# Substitution by substitution: a minibinder for a DNA-packaging protein

The starting design is a 78-residue minibinder that rests its third and fourth helices and its tail against a largely helical face of the target, a DNA-packaging protein from Bacilli. Every structure and outcome here is computed, and none comes from measurement.

Target sequence: MLELQDIKNSLRIDHTMDDKMIEGLIMTAKEYVISAIDSSDKEGVIEGYEQFEWSVSLLVQHWYLNRQEASSERLPVTVQAMIQQMRGAYYGTH

Starting design: GLSPEERALEEVREIAKEIKLSEKEAAEKFEEARKLSGDGRISPVELRQFLKALKLSKESERKAFRRILVALGLLPDQ

This is the structural model for those sequences.
């Protein structure tokens, strides 16, 4: 709930016409980030990193802004960096 | 070489085989999801919706999601 309104604020959306789409993007972005680190995480470890919410939010904004073009095949650099930081913490890599 | 969508379709068939679903039905549902895009591509959102329609366990859904995203070139294979 807060995630939807936060994303709408960042995108400067003040209507409700895209709410279902944005909710779908949020859920999909969460699964994307988890899948990029460890699809088998059942204990919510990945979702507990501070970078998780940031990367999900930026990814949703990226997909929303590019929804009218062909799918962007590249992650924003910031999202990719946060995913790598979370992978490092998750697997203990330095 | 195969296009990203052709590679993804091959992964869909393999996943269906592994979890004992009809390969033909899974492939047909995947192609239906692609048609909704209008350009023959499938976005991560549409892919997730397709996978939810297969009624997999959460773990299987996440593993399938990763495998197909990699095949589409939308996630690095790491």
């Amino acid at each position: 709930m807060l995630e939807l309104q936060d994303i709408k604020n960042s995108l400067r959306i003040d209507h409700t016409m895209d709410d279902k789409m944005i909710e779908g993007l949020i859920m999909t972005a969460k699964e994307y980030v988890i899948s990029a680190i460890d699809s088998s995480d059942k204990e919510g470890v990945i979702e507990g990193y501070e970078q998780f919410e940031w990367s999900v939010s930026l990814l949703v904004q990226h997909w929303y802004l590019n929804r009218q073009e062909a799918s962007s095949e590249r992650l924003p650099v910031t999202v990719q960096a946060m995913i790598q930081q979370m992978r490092g913490a998750y697997y203990g890599t330095h | 070489g195969l296009s990203p969508e052709e590679r993804a379709l091959e992964e869909v068939r393999e996943i269906a085989k592994e979890i004992k679903l009809s390969e033909k039905e899974a492939a047909e549902k995947f192609e239906e999801a692609r048609k909704l895009s209008g350009d023959g591509r499938i976005s991560p959102v549409e892919l997730r919706q397709f996978l939810k329609a297969l009624k997999l366990s959460k773990e299987s859904e996440r593993k399938a999601f990763r495998r197909i995203l990699v095949a589409l070139g939308l996630l690095p294979d790491q």

On binder helix 3, P44 meets target W63, V45 meets target L25 and T28, and R48 lies across target M27 and T28. On helix 4, E59 and R62 form salt bridges with target K42 and E31, respectively. Binder F65, L69, L74 and L75 gather around target Y32.

Each step substitutes binder residues in the working design, the best one so far, and is judged against it.

## Step 1: E59L

Binder E59 pairs its negative charge with target K42. What happens with an uncharged leucine there?

Result: The substitution is predicted to be neutral and is not kept. L59 touches target S40 instead, and binder Q78 reaches target R87. The salt bridge seems replaceable, as exposed ones often are.

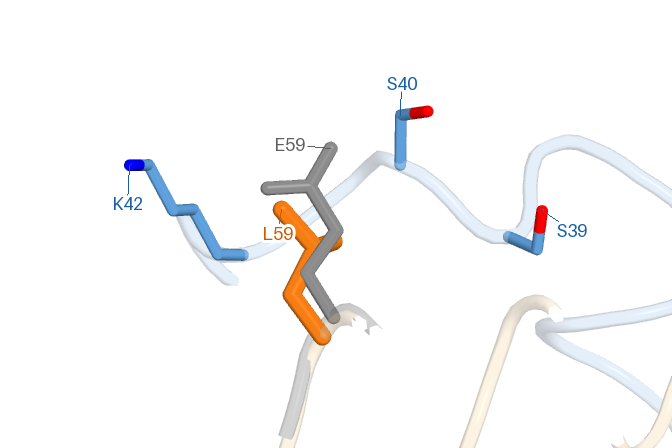
E59L near target S39, S40 and K42, with the old side chain gray, the new one orange and target residues blue. Throughout, dashed lines are the polar contacts of just the one model drawn; only those that persist from model to model count as bonds in the text.

## Step 2: F65V

The ring of binder F65, on helix 4, rests against target E31 and Y32. How does valine compare?

Result: The variant is expected to be a much weaker binder, with no reliable placement on the target. Valine probably cannot fill the ring's space, and it suits helices less well.

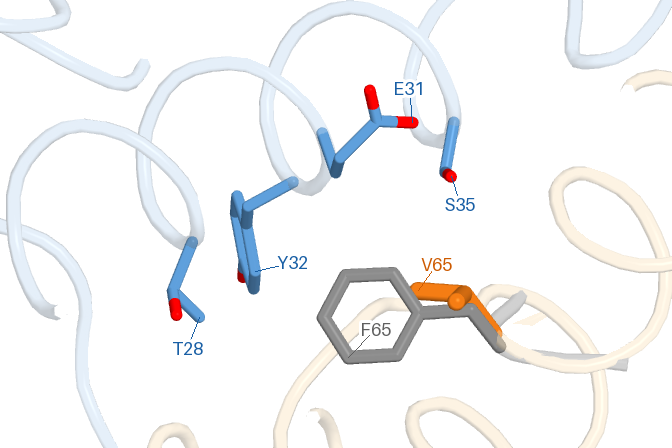
F65V overlaid on the working design's pose, near target T28, E31, Y32 and S35.

## Step 3: D39I

Binder D39, in a loop, only grazes target A70. What does a hydrophobic isoleucine do here?

Result: It is predicted to impair binding severely, leaving the arrangement uncertain. So faint a contact does not explain this; perhaps the branched side chain distorts the loop.

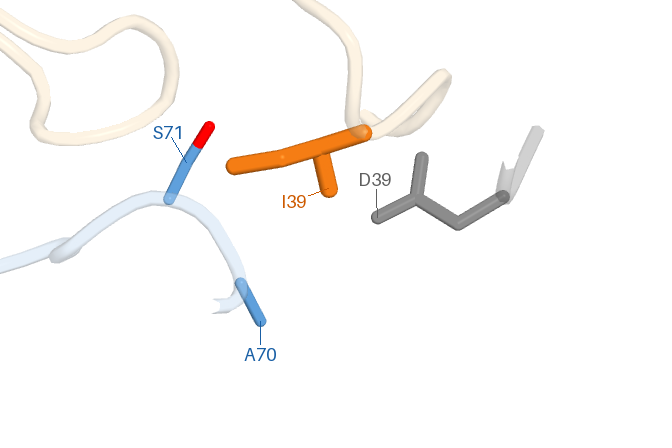
D39I overlaid on the working design's pose, near target A70 and S71.

## Step 4: E59K + F65K + L69A + V70R

On helix 4, E59 pairs with target K42, F65 and L69 touch target Y32, and V70 has no steady partner. How do three positive charges and an alanine fare?

Result: The set is computed to be highly unfavorable, and no dependable complex emerges. Lost hydrophobic cover for target Y32 is a plausible cause, though no substitution is isolated.

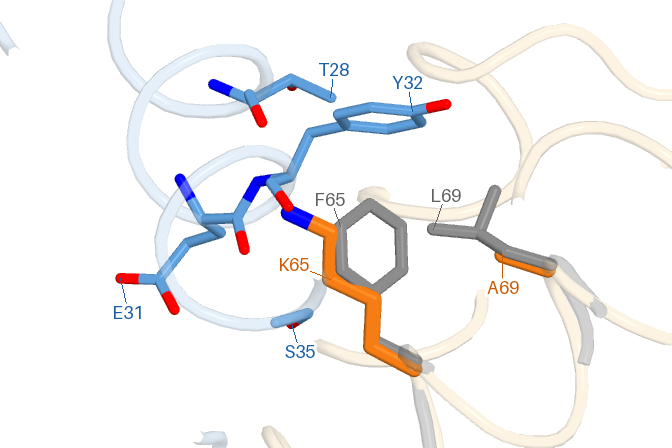
F65K and L69A overlaid on the working design's pose, near target T28, E31, Y32 and S35.

## Step 5: R62Q

Besides pairing with target E31, binder R62 lies against target I34 and S39 and hydrogen-bonds to the backbone of target D41. What follows from using glutamine?

Result: This design is far less likely to bind, by the model, and its position is unclear. Shorter and uncharged, glutamine presumably cannot sustain arginine's network.

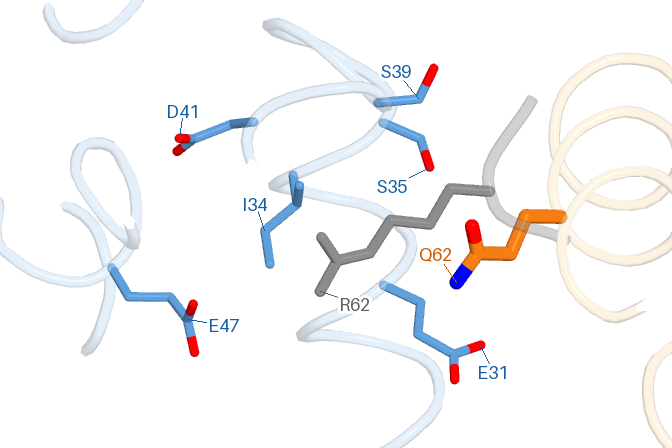
R62Q among target E31, I34, S35, S39 and D41.

## Step 6: S43D + R48K + R66K + L69F

Binder loop residue S43 has no steady partner, R48 touches target M27 and T28, R66 hydrogen-bonds to the backbone of target S35, and L69 meets target Y32. What do these mostly conservative substitutions do?

Result: Together they are predicted to be strongly deleterious, with no trustworthy pose. Preserving charge or hydrophobicity may not preserve fit, but the new aspartate could also contribute.

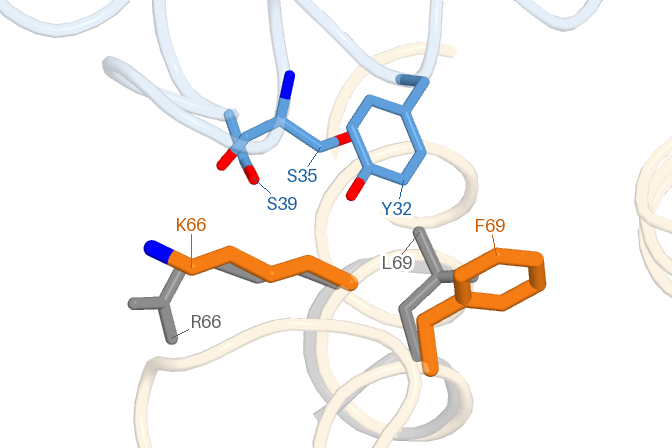
R66K and L69F overlaid on the working design's pose, near target Y32, S35 and S39.

## Step 7: L75Y

In the binder's tail, L75 sits against target Y32 and A36. How does an aromatic ring fare?

Result: Tyrosine is predicted to impair binding, and the placement becomes doubtful. Its rigid, polar-tipped ring may be too bulky here.

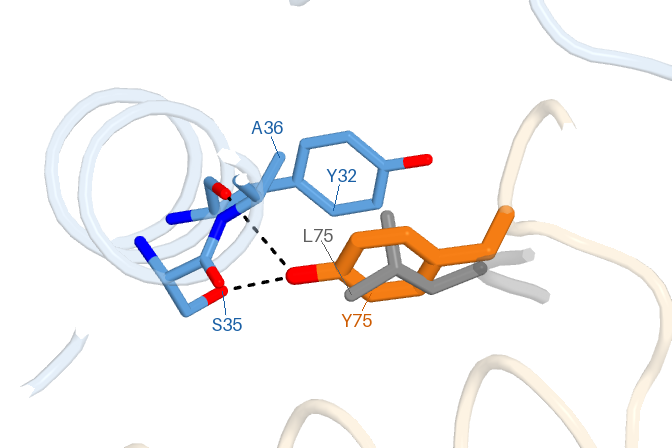
L75Y beside target Y32, S35 and A36.

## Step 8: I19L + R48F + E61R + F65H

Binder I19, on helix 1, and E61, on helix 4, make no lasting target contact. R48 covers target M27 and T28, and F65 covers target E31 and Y32. What comes of changing all four?

Result: The variant is expected to be a weaker binder, without a clear binding mode. Histidine may be too polar to replace phenylalanine, although its effect cannot be separated from the rest.

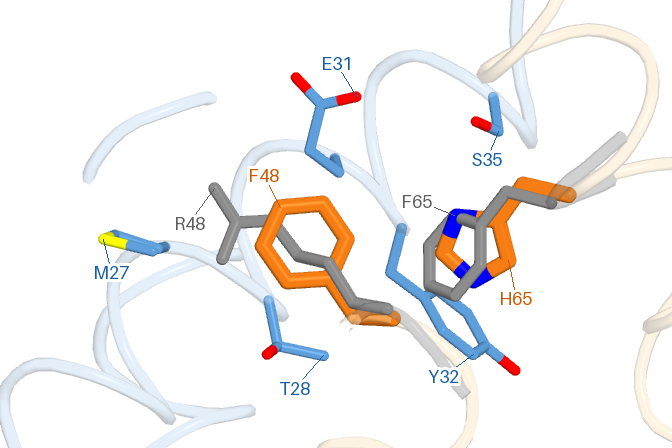
F65H and R48F near target M27, T28, E31 and Y32.

## Step 9: L75M

The working design is still the starting one, with L75 against target Y32 and A36. What does methionine do in its place?

Result: It is predicted to improve binding greatly and enters the working design. M75 keeps both contacts and adds target S35, probably because its flexible, unbranched chain follows the helix surface better than leucine or tyrosine.

Elsewhere, binder E59 meets target S40, and binder R62 and Q78 gain hydrogen bonds to target S35 and R87, respectively. Binder R66 loses its bond to target S35.

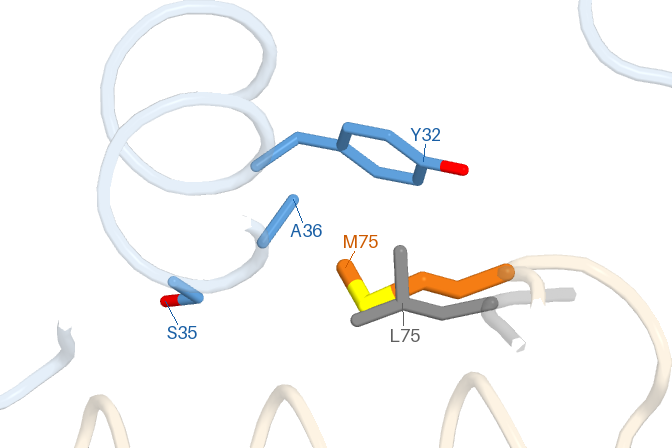
L75M beside target Y32, S35 and A36.

## Step 10: K63E

Binder K63, on helix 4, brushes target S39 and S40. What does reversing its charge do?

Result: The reversal is predicted to be neutral and is not adopted. E63 hydrogen-bonds to target S39 while binder E59 loses a hydrogen bond to target S40, possibly an even trade.

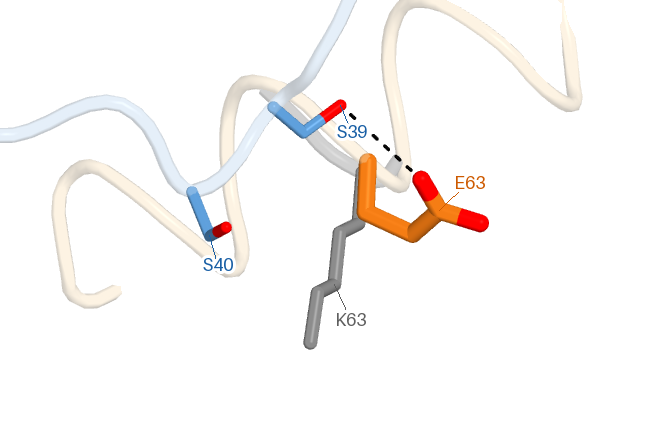
K63E beside target S39 and S40.

## Step 11: G38P + D39G + V45L + Q78N

Binder loop residues G38 and D39 currently lack steady contacts, V45 touches target L25 and T28, and terminal Q78 hydrogen-bonds to target Q84 and R87. How does this combination fare?

Result: It is computed to be favorable, and all four substitutions join the working design. P38 settles against target Q68 and E69, and L45 against target G24 and L25. G39 only skims target A70, as N78 does target Q84 and R87.

Binder R66 regains its bond to target S35, L74 meets target S71, and R62 loses its backbone hydrogen bond to target S39. Rigid proline beside flexible glycine may turn the loop toward the target, but no single substitution can be credited.

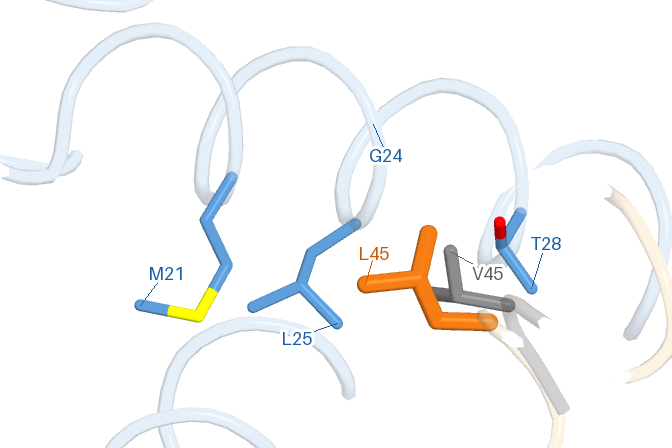
V45L near target M21, G24, L25 and T28.

## Step 12: R41F + R48Q + K63I + G73K

Binder loop residue R41 rests on target A70, and R48 on target M27 and T28. K63 lightly touches target S39 and S40, as the tail's G73 does target E73. What happens when all are replaced?

Result: The design is much less likely to bind, by the model, which cannot place it reliably. Losing the arginines' packing or glycine's backbone freedom could be responsible.

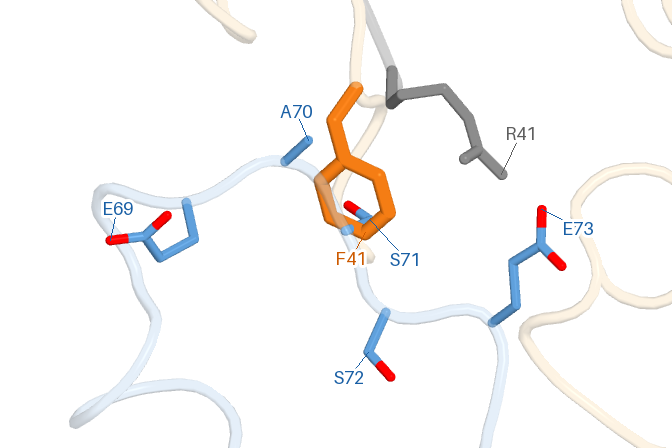
R41F overlaid on the working design's pose, near target E69 through E73.

## Step 13: I42T

Binder loop residue I42 hydrogen-bonds through its backbone to target S71. How does a smaller, polar threonine compare?

Result: Threonine is predicted to be neutral, so I42 stays. T42 has no steady partner, and binder P38 and L74 lose contacts with the same target loop. Binder R62 regains its bond to target S39, while R66 nears the like-charged target R87. These loop contacts may therefore contribute little.

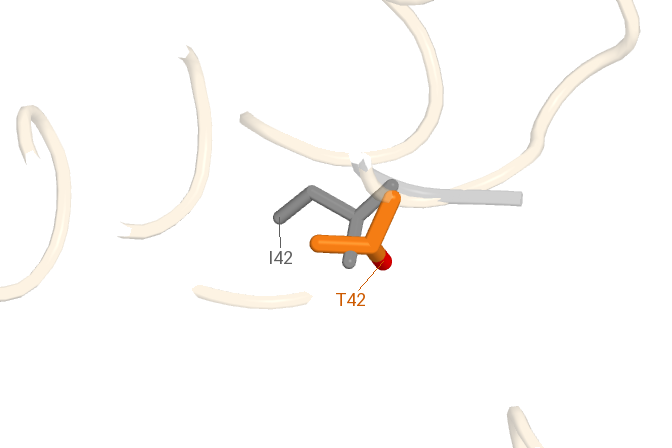
I42T, with no target residue close enough to draw.

## Step 14: R66L

Binder R66, on helix 4, hydrogen-bonds to the backbone of target S35. What does leucine do here?

Result: The substitution is predicted to be strongly deleterious. L66 touches target S35, but its side chain cannot hydrogen-bond. That bond was also absent in step 9, so its loss is an incomplete explanation; arginine's reach or charge may matter too.

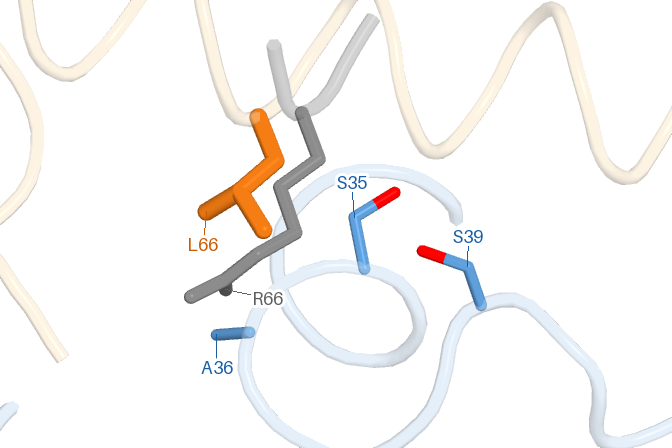
R66L beside target S35, A36 and S39.

## Step 15: L45V + R48I + S57D + E59K

Binder L45 touches target G24 and L25, R48 touches target M27 and T28, loop residue S57 has no steady partner, and E59 pairs with target K42. What is the combined effect?

Result: The set is computed to be unfavorable. V45 returns to target L25 and T28, I48 adds target E31 to arginine's contacts, and D57 stays unengaged. K59 trades the salt bridge for contact with target S40.

Binder K52 reaches target M27, but binder E61 approaches the like-charged target E31. Poorer charge matching may outweigh the added packing.

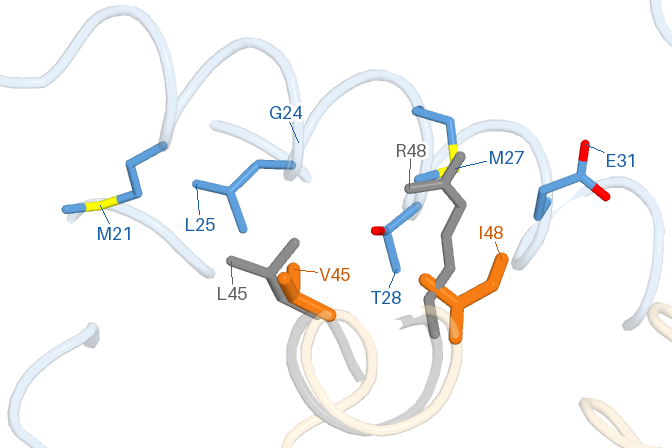
R48I and L45V near target G24, L25, M27, T28 and E31.

## Step 16: I42M + R48Y + F65D + L74A

Binder I42 and L74 make backbone hydrogen bonds to target S71 and Y32, respectively. R48 lies on target M27 and T28, and F65 on target T28, E31 and Y32. How do their replacements fare?

Result: The variant is expected to be a far weaker binder, and its pose is unresolved. Aspartate plausibly removes the ring's packing while repelling target E31, though the other substitutions may contribute.

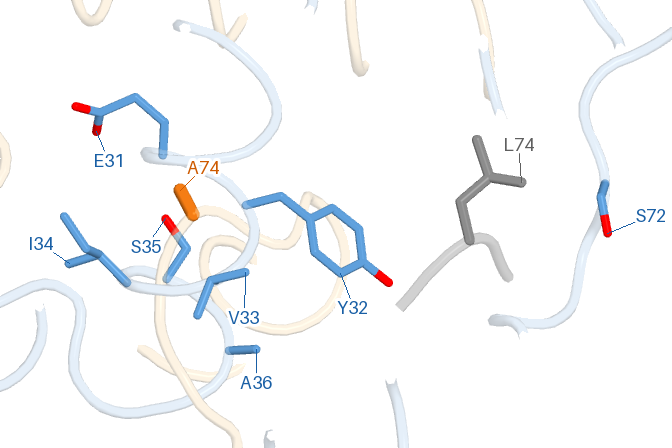
L74A overlaid on the working design's pose, near target E31 through A36 and S72.

## What this target wants from a binder

The best design, from step 11, carries G38P + D39G + V45L + L75M + Q78N. It is expected to be a much stronger binder than the starting design, and its interface is predicted with confidence.

Final design: GLSPEERALEEVREIAKEIKLSEKEAAEKFEEARKLSPGGRISPLELRQFLKALKLSKESERKAFRRILVALGLMPDN

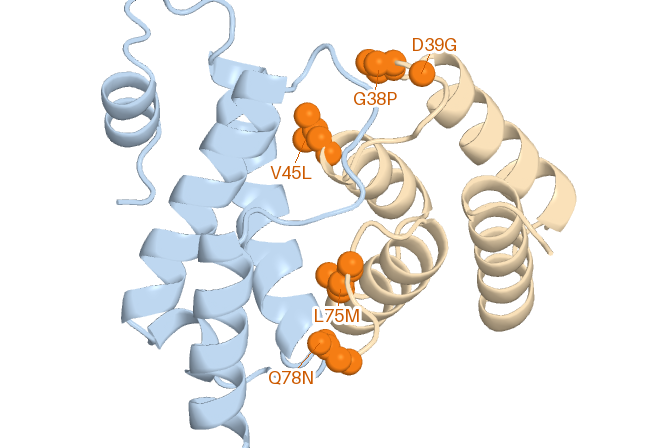
The final complex, with the target pale blue, the binder pale orange and side chains that differ from the start as orange spheres.

The predictions favor hydrophobic cover around target Y32, supplied by binder F65, L69, L74 and M75. The clearest evidence supports a large nonpolar ring at 65 and flexible methionine at 75. Beside this patch, they favor arginines at binder positions 62 and 66, reaching target E31 and the target backbone.

Binder P44, L45 and R48 extend the packing along helix 3, and P38 meets a target loop. Their individual value is less certain, since P44 is untested and the others change only in groups. Binder positions 42, 59 and 63 tolerate the single substitutions tried.

The predictions argue against shrinking binder F65, replacing R62 or R66 with shorter uncharged residues, or placing tyrosine at 75 or isoleucine at 39. Every combination that makes position 65 polar or replaces R48 is also computed to be unfavorable.